Nanobody variants against ribosomal protein bS6

The target was small ribosomal subunit protein bS6 from Planctomycetota.

Target sequence: MTVYEGMFILDSTKYSRDPDTVTGQLNDLVTEHGGTVLVSQLWDERKLAYPINGQRKGSYWLIYFSIDGTKLAALERQCELNENVLRRLILKIDPRLAEPLVQHAQAGNSSPKPAQTTVEK

Starting nanobody, numbered sequentially along the chain like the target: EVQLLESGGGLVQPGGSLRLSCAASGFDLSEYAMSWVRQAPGKGPEWVSGIIDGLGAIYYARSVEGRFTISRDNSKNTLYLQMNSLRAEDTAVYYCAKVGSLFRGFDLKYIDHRGQGTLVTVSS

Modelled complex:
Amino acid sequence: MTVYEGMFILDSTKYSRDPDTVTGQLNDLVTEHGGTVLVSQLWDERKLAYPINGQRKGSYWLIYFSIDGTKLAALERQCELNENVLRRLILKIDPRLAEPLVQHAQAGNSSPKPAQTTVEK
Amino acid sequence: EVQLLESGGGLVQPGGSLRLSCAASGFDLSEYAMSWVRQAPGKGPEWVSGIIDGLGAIYYARSVEGRFTISRDNSKNTLYLQMNSLRAEDTAVYYCAKVGSLFRGFDLKYIDHRGQGTLVTVSS
């Protein structure tokens, strides 16, 4: 079992219409492949640095999860089939950094991110 | 094997411009958070700018916003930093970094790899 960090850009229109269903589908994909969801939350809603599939805005969803790495390809394939997901990146996390990253997401996330410069157009 | 090679540093007068390059090998830039980090003489490292190209996200430190532009050429697997309106306080060794987190690219403790650096000196 390895900890992964997943960032998903969701179609903002579809997300805002039914956020629980859209994000629940992502959580279900993890658990259906034998993984455990550690954190699942909105990270930010923002303008994209460039358009993706004609969209200029995206809802960025954060998931920290643990899963058997041999299941990851199947998980990613199912994400590709989900029309609510515009883009995704899943990153394997160094085991030494997993707990601090997860704890930071859980503890300090009443704000979507640190109060630092964020590039908007 | 992950390798990062910075270039483009040099001596420039205040108000001038430089463009830094970072040639990456052993991984695809578009799949990771990438950052520029600088270290001025006698100072600790400072995060400057970051990009997650696969997600369309670009970030700048407040000290460089409006003056520096991060970009990439994925066909060359190369990251760039265009530095304009340079000031003496921009003098530093600039490092290209591959970051081990998508959300914490500005936090230096999550850097996986960095190059040897390229020196930028801004002086009259």

All structures were computed models, and the binding outcomes drawn from them were predictions, not measurements.

Round 1 swapped in Ser101Arg, and predicted binding ended up far weaker than for the starting sequence. In the binder's CDR3, Ser101 had hydrogen bonded to target Glu5 and rested against target Leu101. The variant could not be placed reliably on the target. Although arginine can pair with glutamate, its long side chain may not have fitted here. The start remained the parent sequence.

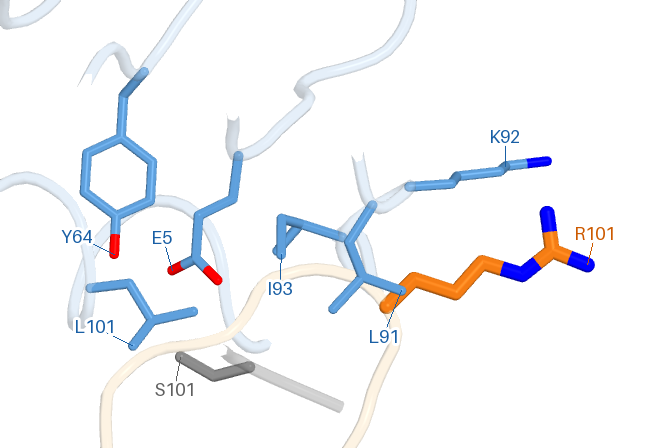
Ser101Arg overlaid on the earlier pose near target Glu5 and Leu101, with the old side chain gray, the new one orange and target residues blue. In every panel, a dashed line is a polar contact in that particular model; the text goes by what most predictions agree on, which may be fewer bonds.

Round 2 flagged Tyr59Leu with Arg104Gln for a large predicted affinity loss. Binder Tyr59, in CDR2, had lain against target Arg46 and hydrogen bonded to it. Binder Arg104, in CDR3, had lined the target helix at Leu101 and His104, bonding to the histidine. Leucine lacks the hydroxyl and glutamine lacks arginine's charge and reach, but no dependable complex emerged, and neither mutation could be singled out. Both were dropped.

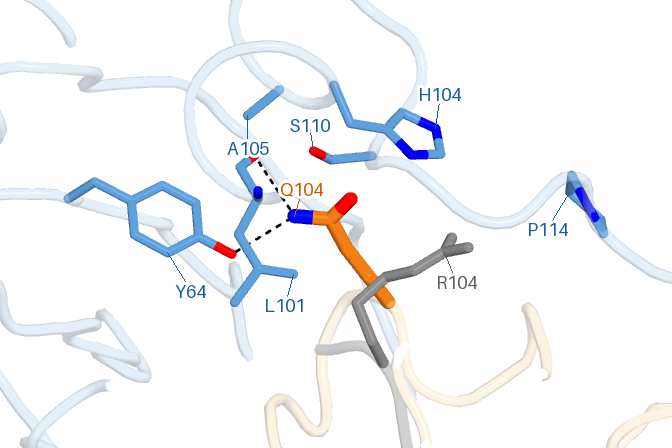
Arg104Gln with target Tyr64, Leu101 and His104.

In round 3, the Glu31Asn variant was predicted to bind better than the parent sequence. In CDR1, Glu31 had only grazed target Leu89, and Asn31 grazed both Leu89 and Leu91. Removing a charge beside these leucines may have helped, though such faint contacts explained little. Glu31Asn was carried forward.

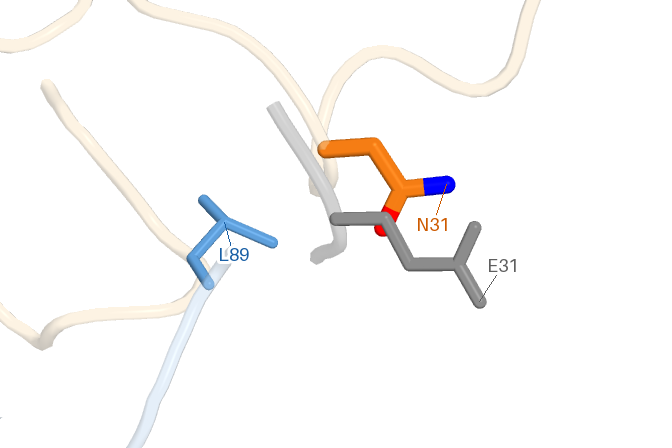
Glu31Asn beside target Leu89.

Round 4 swapped in Asn31Ile, and the design came out a weaker binder in the model. Ile31 had no lasting contact with the target, and CDR2 sat differently: binder Leu55 left target Met7, Arg88 and Leu89, while binder Ile51 and Gly56 met target Glu120 and binder Ala57 met target Gln116. Contacts near the target's C-terminus seemed a poor trade for that packing, though why the loop changed partners was unclear. Asn31 stayed.

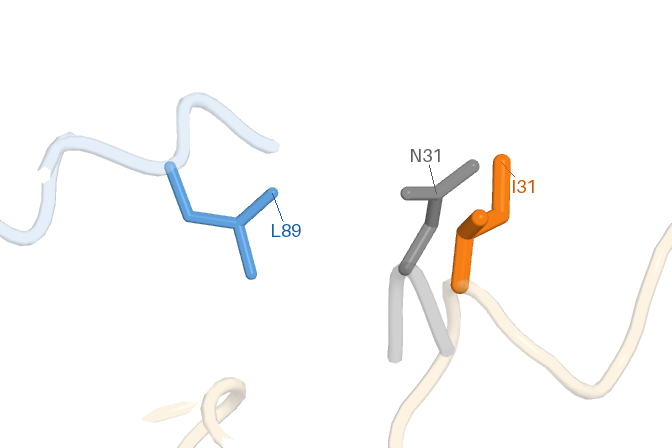
Asn31Ile beside target Leu89.

Round 5 paired Leu55Arg with Tyr110Phe and drew a flag for a large loss of computed affinity. Binder Leu55 had nestled among target Met7, Ile9, Arg88 and Leu89, and Tyr110, in CDR3, had covered target Leu97 and Leu101. The variant's binding position was uncertain. A positive charge in a greasy patch beside a target arginine was a plausible cause, but the lost tyrosine hydroxyl was not tested separately. Neither mutation was kept.

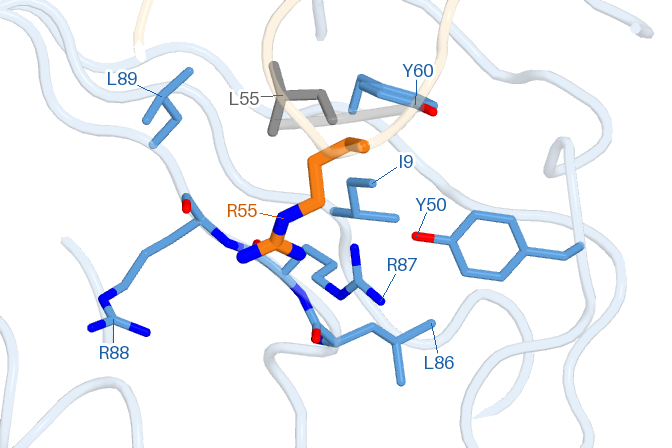
Leu55Arg overlaid on the earlier pose among target Ile9, Tyr60, Arg88 and Leu89.

For round 6, the prediction had the Ser30Phe and Tyr110Asp variant binding far worse than the parent sequence, with no trustworthy arrangement of the complex. Ser30, in CDR1, had merely brushed target Leu89. Aspartate at binder position 110 would have offered a charge to target Leu97 and Leu101 in place of an aromatic ring, although the added bulk at position 30 could also have mattered. The pair was discarded.

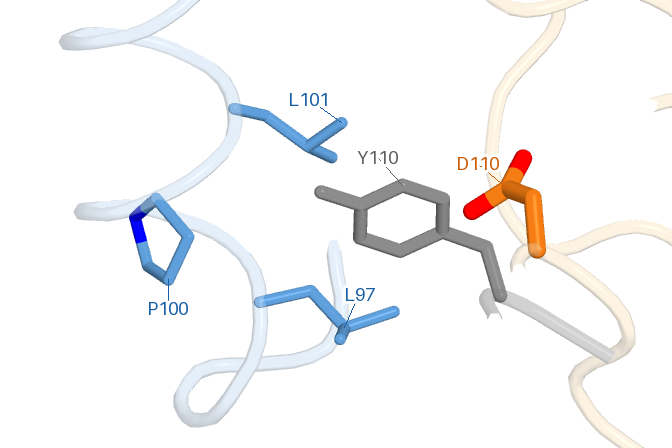
Tyr110Asp with target Leu97, Pro100 and Leu101.

Round 7 brought in Gly100Tyr and Ser101Asp, leaving a far weaker predicted binder that the model could not dock with certainty. Binder Gly100 had skimmed target Leu91, Ile93, Leu97 and Leu101, perhaps leaving little room for a ring. Aspartate would also have put a negative charge next to target Glu5, the serine's hydrogen bond partner. The parent sequence stood.

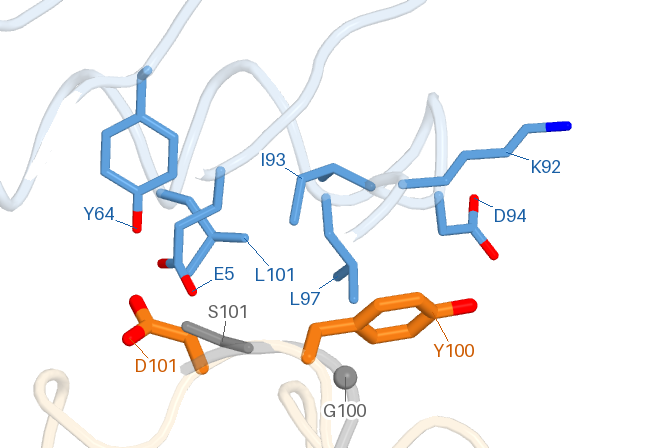
Gly100Tyr and Ser101Asp with target Glu5, Ile93, Leu97 and Leu101.

In round 8, the flag on Ser101Val with Arg104His was a large expected drop in affinity. No reliable bound structure was obtained. Valine had no hydroxyl to offer target Glu5, and histidine may have been too short to follow the target helix as arginine had. Either could have accounted for the loss, and both were set aside.

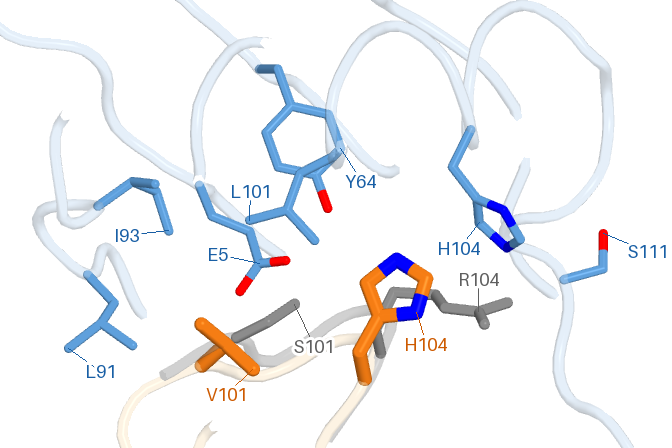
Ser101Val and Arg104His with target Glu5, Leu101 and His104.

According to the round 9 prediction, the Tyr32Asp and Ile58Gln variant bound worse than the parent sequence. In CDR1, the Tyr32 ring had pressed on target Leu91, which Asp32 hardly reached. In CDR2, both Ile58 and Gln58 made only glancing contact around target Thr117 and Thr118. Binder Leu55 also lost its packing against target Arg88. Reduced packing offered a likely explanation, and the pair was not retained.

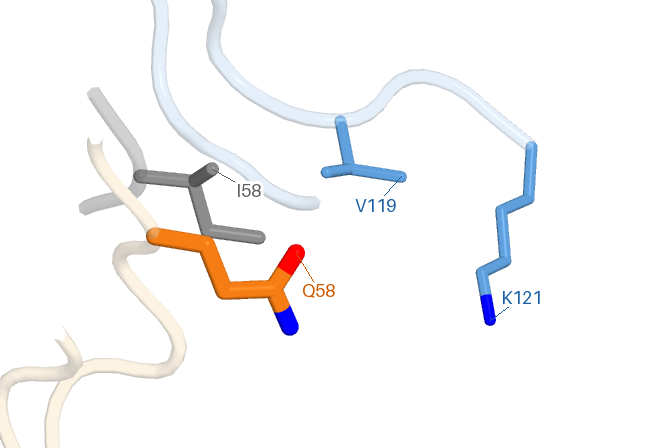
Ile58Gln with target Val119 and Lys121.

Round 10 swapped in Asp28Thr and Phe103Ser, and the design ended up a far stronger predicted binder. Position 28, in CDR1, had no persistent target contact before or after. In CDR3, Phe103 had lain across target Glu5, Met7, Trp43 and Leu62, with a backbone hydrogen bond to Glu5. Ser103 kept that bond and the packing against Trp43 and Leu62, and added a backbone bond to Trp43 and side-chain bonds to target Glu5 and Tyr64.

CDR2 also gained backbone hydrogen bonds, from binder Asp53, Gly56 and Ile58 to target Tyr50, Ala49 and Arg46, respectively. A small polar residue may have let both loops settle closer, although the serine was never tested without Thr28. Both mutations entered the parent sequence.

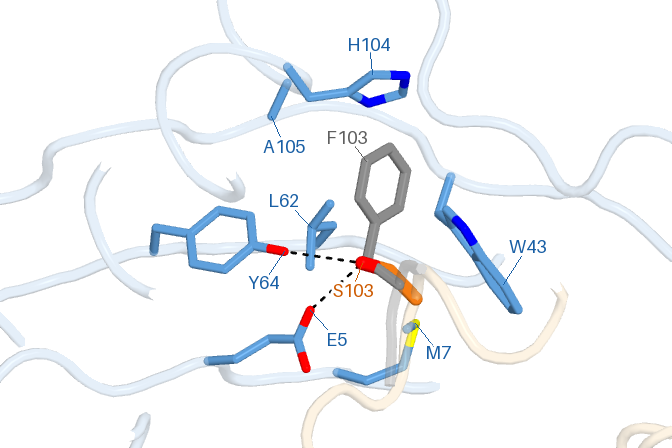
Phe103Ser among target Glu5, Met7, Trp43, Leu62 and Tyr64.

Round 11 flagged Ser30Gly with Ile52Val for a predicted affinity loss. Binder position 30 still just brushed target Leu89, while position 52, in CDR2, kept a faint contact with Leu89 but no longer reached target Trp43. Packing was lost between binder Leu55 and target Arg87, and between binder Ile58 and target Ala49. The smaller residues may have supported the loops less well. Neither was adopted.

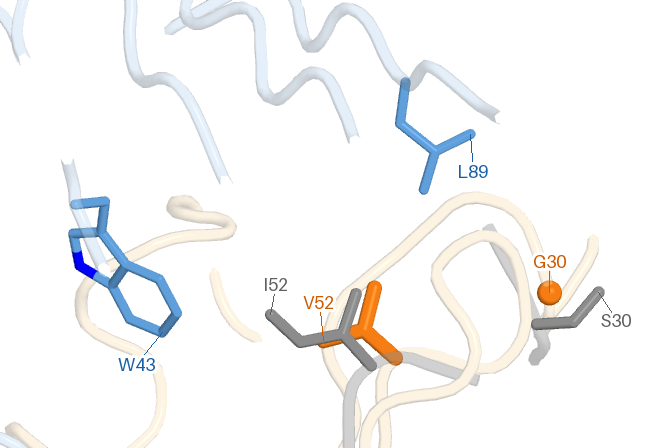
Ser30Gly and Ile52Val with target Trp43 and Leu89.

In round 12, the Gly54Ala and Gly105Phe variant was computed to bind better than the parent sequence. In CDR2, Gly54 had been loosely associated with target Tyr50, Arg87 and Leu89, whereas Ala54 made backbone hydrogen bonds to Tyr50 and Arg87. In CDR3, Gly105 had lacked a stable partner, whereas Phe105 lay against target Trp43 and Pro112. Binder Leu102 gained packing with target Glu5, and binder Phe106 left target Pro114. Alanine may have steadied its loop while the ring covered nonpolar surface, but their shares could not be separated. Both were carried forward.

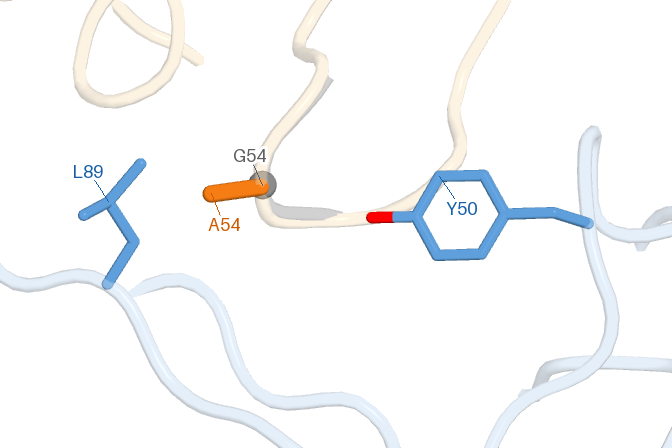
Gly54Ala with target Tyr50 and Leu89.

Round 13 put in Ser103Pro and Arg104Thr, and modeled binding ended up far weaker. Binder Pro103 sat against target Glu5, Met7, Trp43 and Leu62 but made none of the serine's hydrogen bonds, consistent with proline having neither a hydroxyl nor a backbone NH. Binder Thr104 scarcely reached target Leu101 and lost target His104. The remaining packing apparently could not make up for these losses. The parent sequence was unchanged.

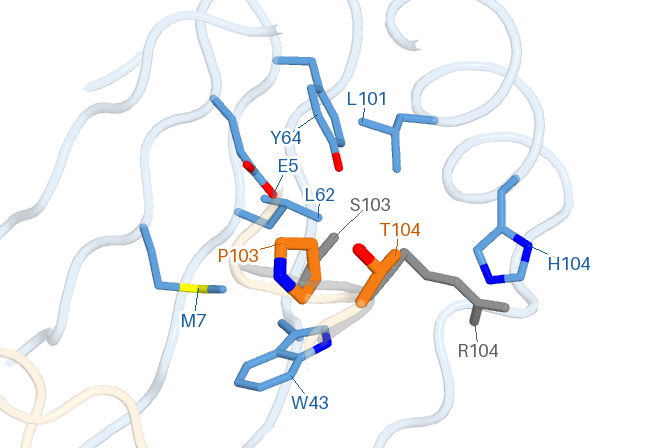
Ser103Pro and Arg104Thr with target Glu5, Trp43, Tyr64, Leu101 and His104.

Round 14 combined Asp53Leu with Ser101Lys and was flagged for a steep fall in predicted affinity. Binder position 53 kept its backbone bond to target Tyr50. Binder Lys101 still touched target Leu101, but bonded to target Tyr64 instead of Glu5. Binder Tyr59, Leu102 and Arg104 lost packing with target Pro112, Glu5 and Leu101, respectively, while binder Phe106 regained target Pro114. As in round 1, a long side chain at position 101 may have disturbed CDR3, though Leu53 could have contributed. Both were rejected.

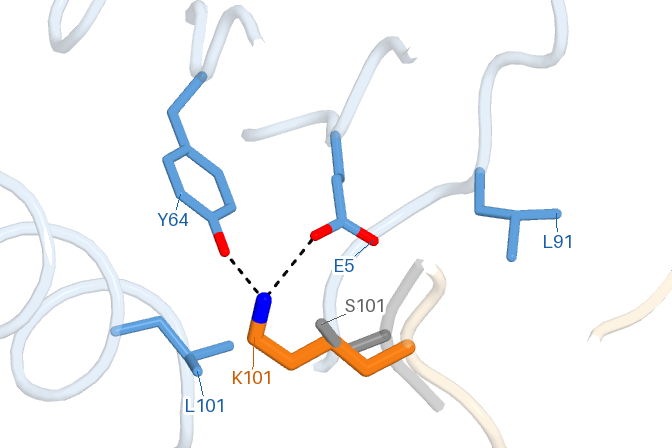
Ser101Lys with target Glu5, Tyr64, Leu91 and Leu101.

According to the round 15 prediction, the Leu102Tyr and Arg104Tyr variant bound far worse than the parent sequence. Binder Tyr102 retained leucine's backbone bond to target Glu5 and its packing with Glu5, Met7, Leu89 and Leu91. Binder Tyr104 stayed against the helix, now bonding to the backbone of target His104 and Asn109. Binder Leu55 and Phe105 lost target Arg88 and Pro112, respectively, while binder Tyr59 and Phe106 picked up target Pro114 and Lys113. These modest exchanges did not explain so large a decline. Neither mutation was kept.

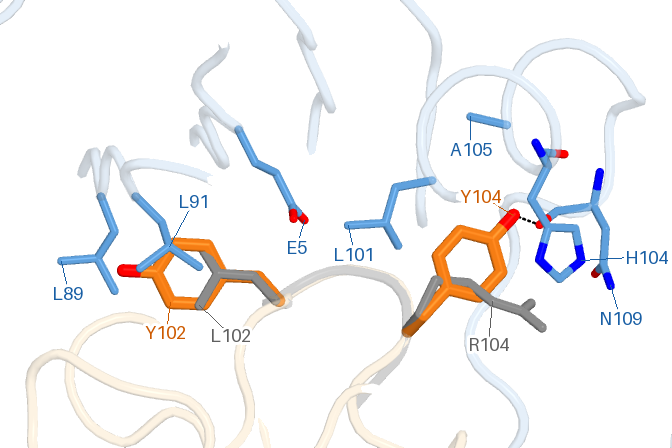
Leu102Tyr and Arg104Tyr with target Glu5, Leu89, Leu91, His104 and Asn109.

The best design was the round 12 variant, predicted to bind far better than the start. It carried Asp28Thr, Glu31Asn, Gly54Ala, Phe103Ser and Gly105Phe, and its interface was modeled with confidence.

Final sequence: EVQLLESGGGLVQPGGSLRLSCAASGFTLSNYAMSWVRQAPGKGPEWVSGIIDALGAIYYARSVEGRFTISRDNSKNTLYLQMNSLRAEDTAVYYCAKVGSLSRFFDLKYIDHRGQGTLVTVSS

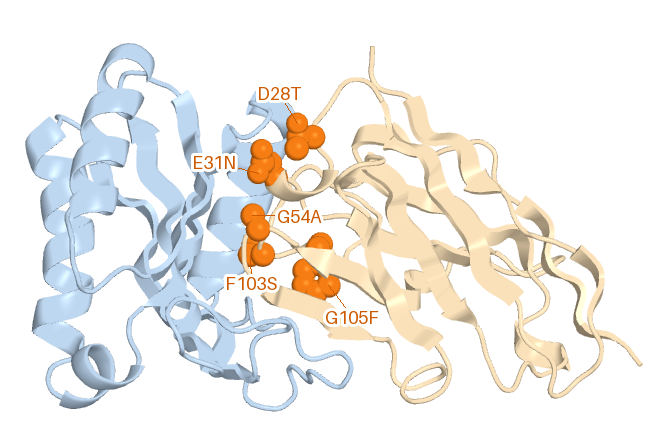
The final complex, with the target pale blue, the binder pale orange and side chains that differ from the start shown as orange spheres.

The predictions favored a CDR3 with small hydrogen-bonding residues at the target's polar strand positions: Ser101 and Ser103 at target Glu5, with Ser103 also reaching Tyr64. Around them, they favored binder Leu102 on target Met7, Leu89 and Leu91, a long Arg104 along target Leu101 and His104, and aromatic rings at binder 105, against target Trp43 and Pro112, and binder 110, against target Leu97 and Leu101. In CDR2, the preferred design held hydrophobic Leu55 against target Met7, Ile9 and Leu89, and Tyr59 against target Trp43, Asp44 and Arg46, with Ile52 retained and Ala54 and its neighbors bonding through the backbone. In CDR1, it had neutral, polar Asn31 and an aromatic Tyr32 on target Leu91.

The predictions disfavored arginine at binder position 101 and, relative to asparagine, isoleucine or glutamate at 31. On the less direct evidence of paired mutations, they also disfavored other replacements of Ser101 or Arg104, charges at binder 32, 55 or 110, tyrosine at 100 or 102, and proline at 103.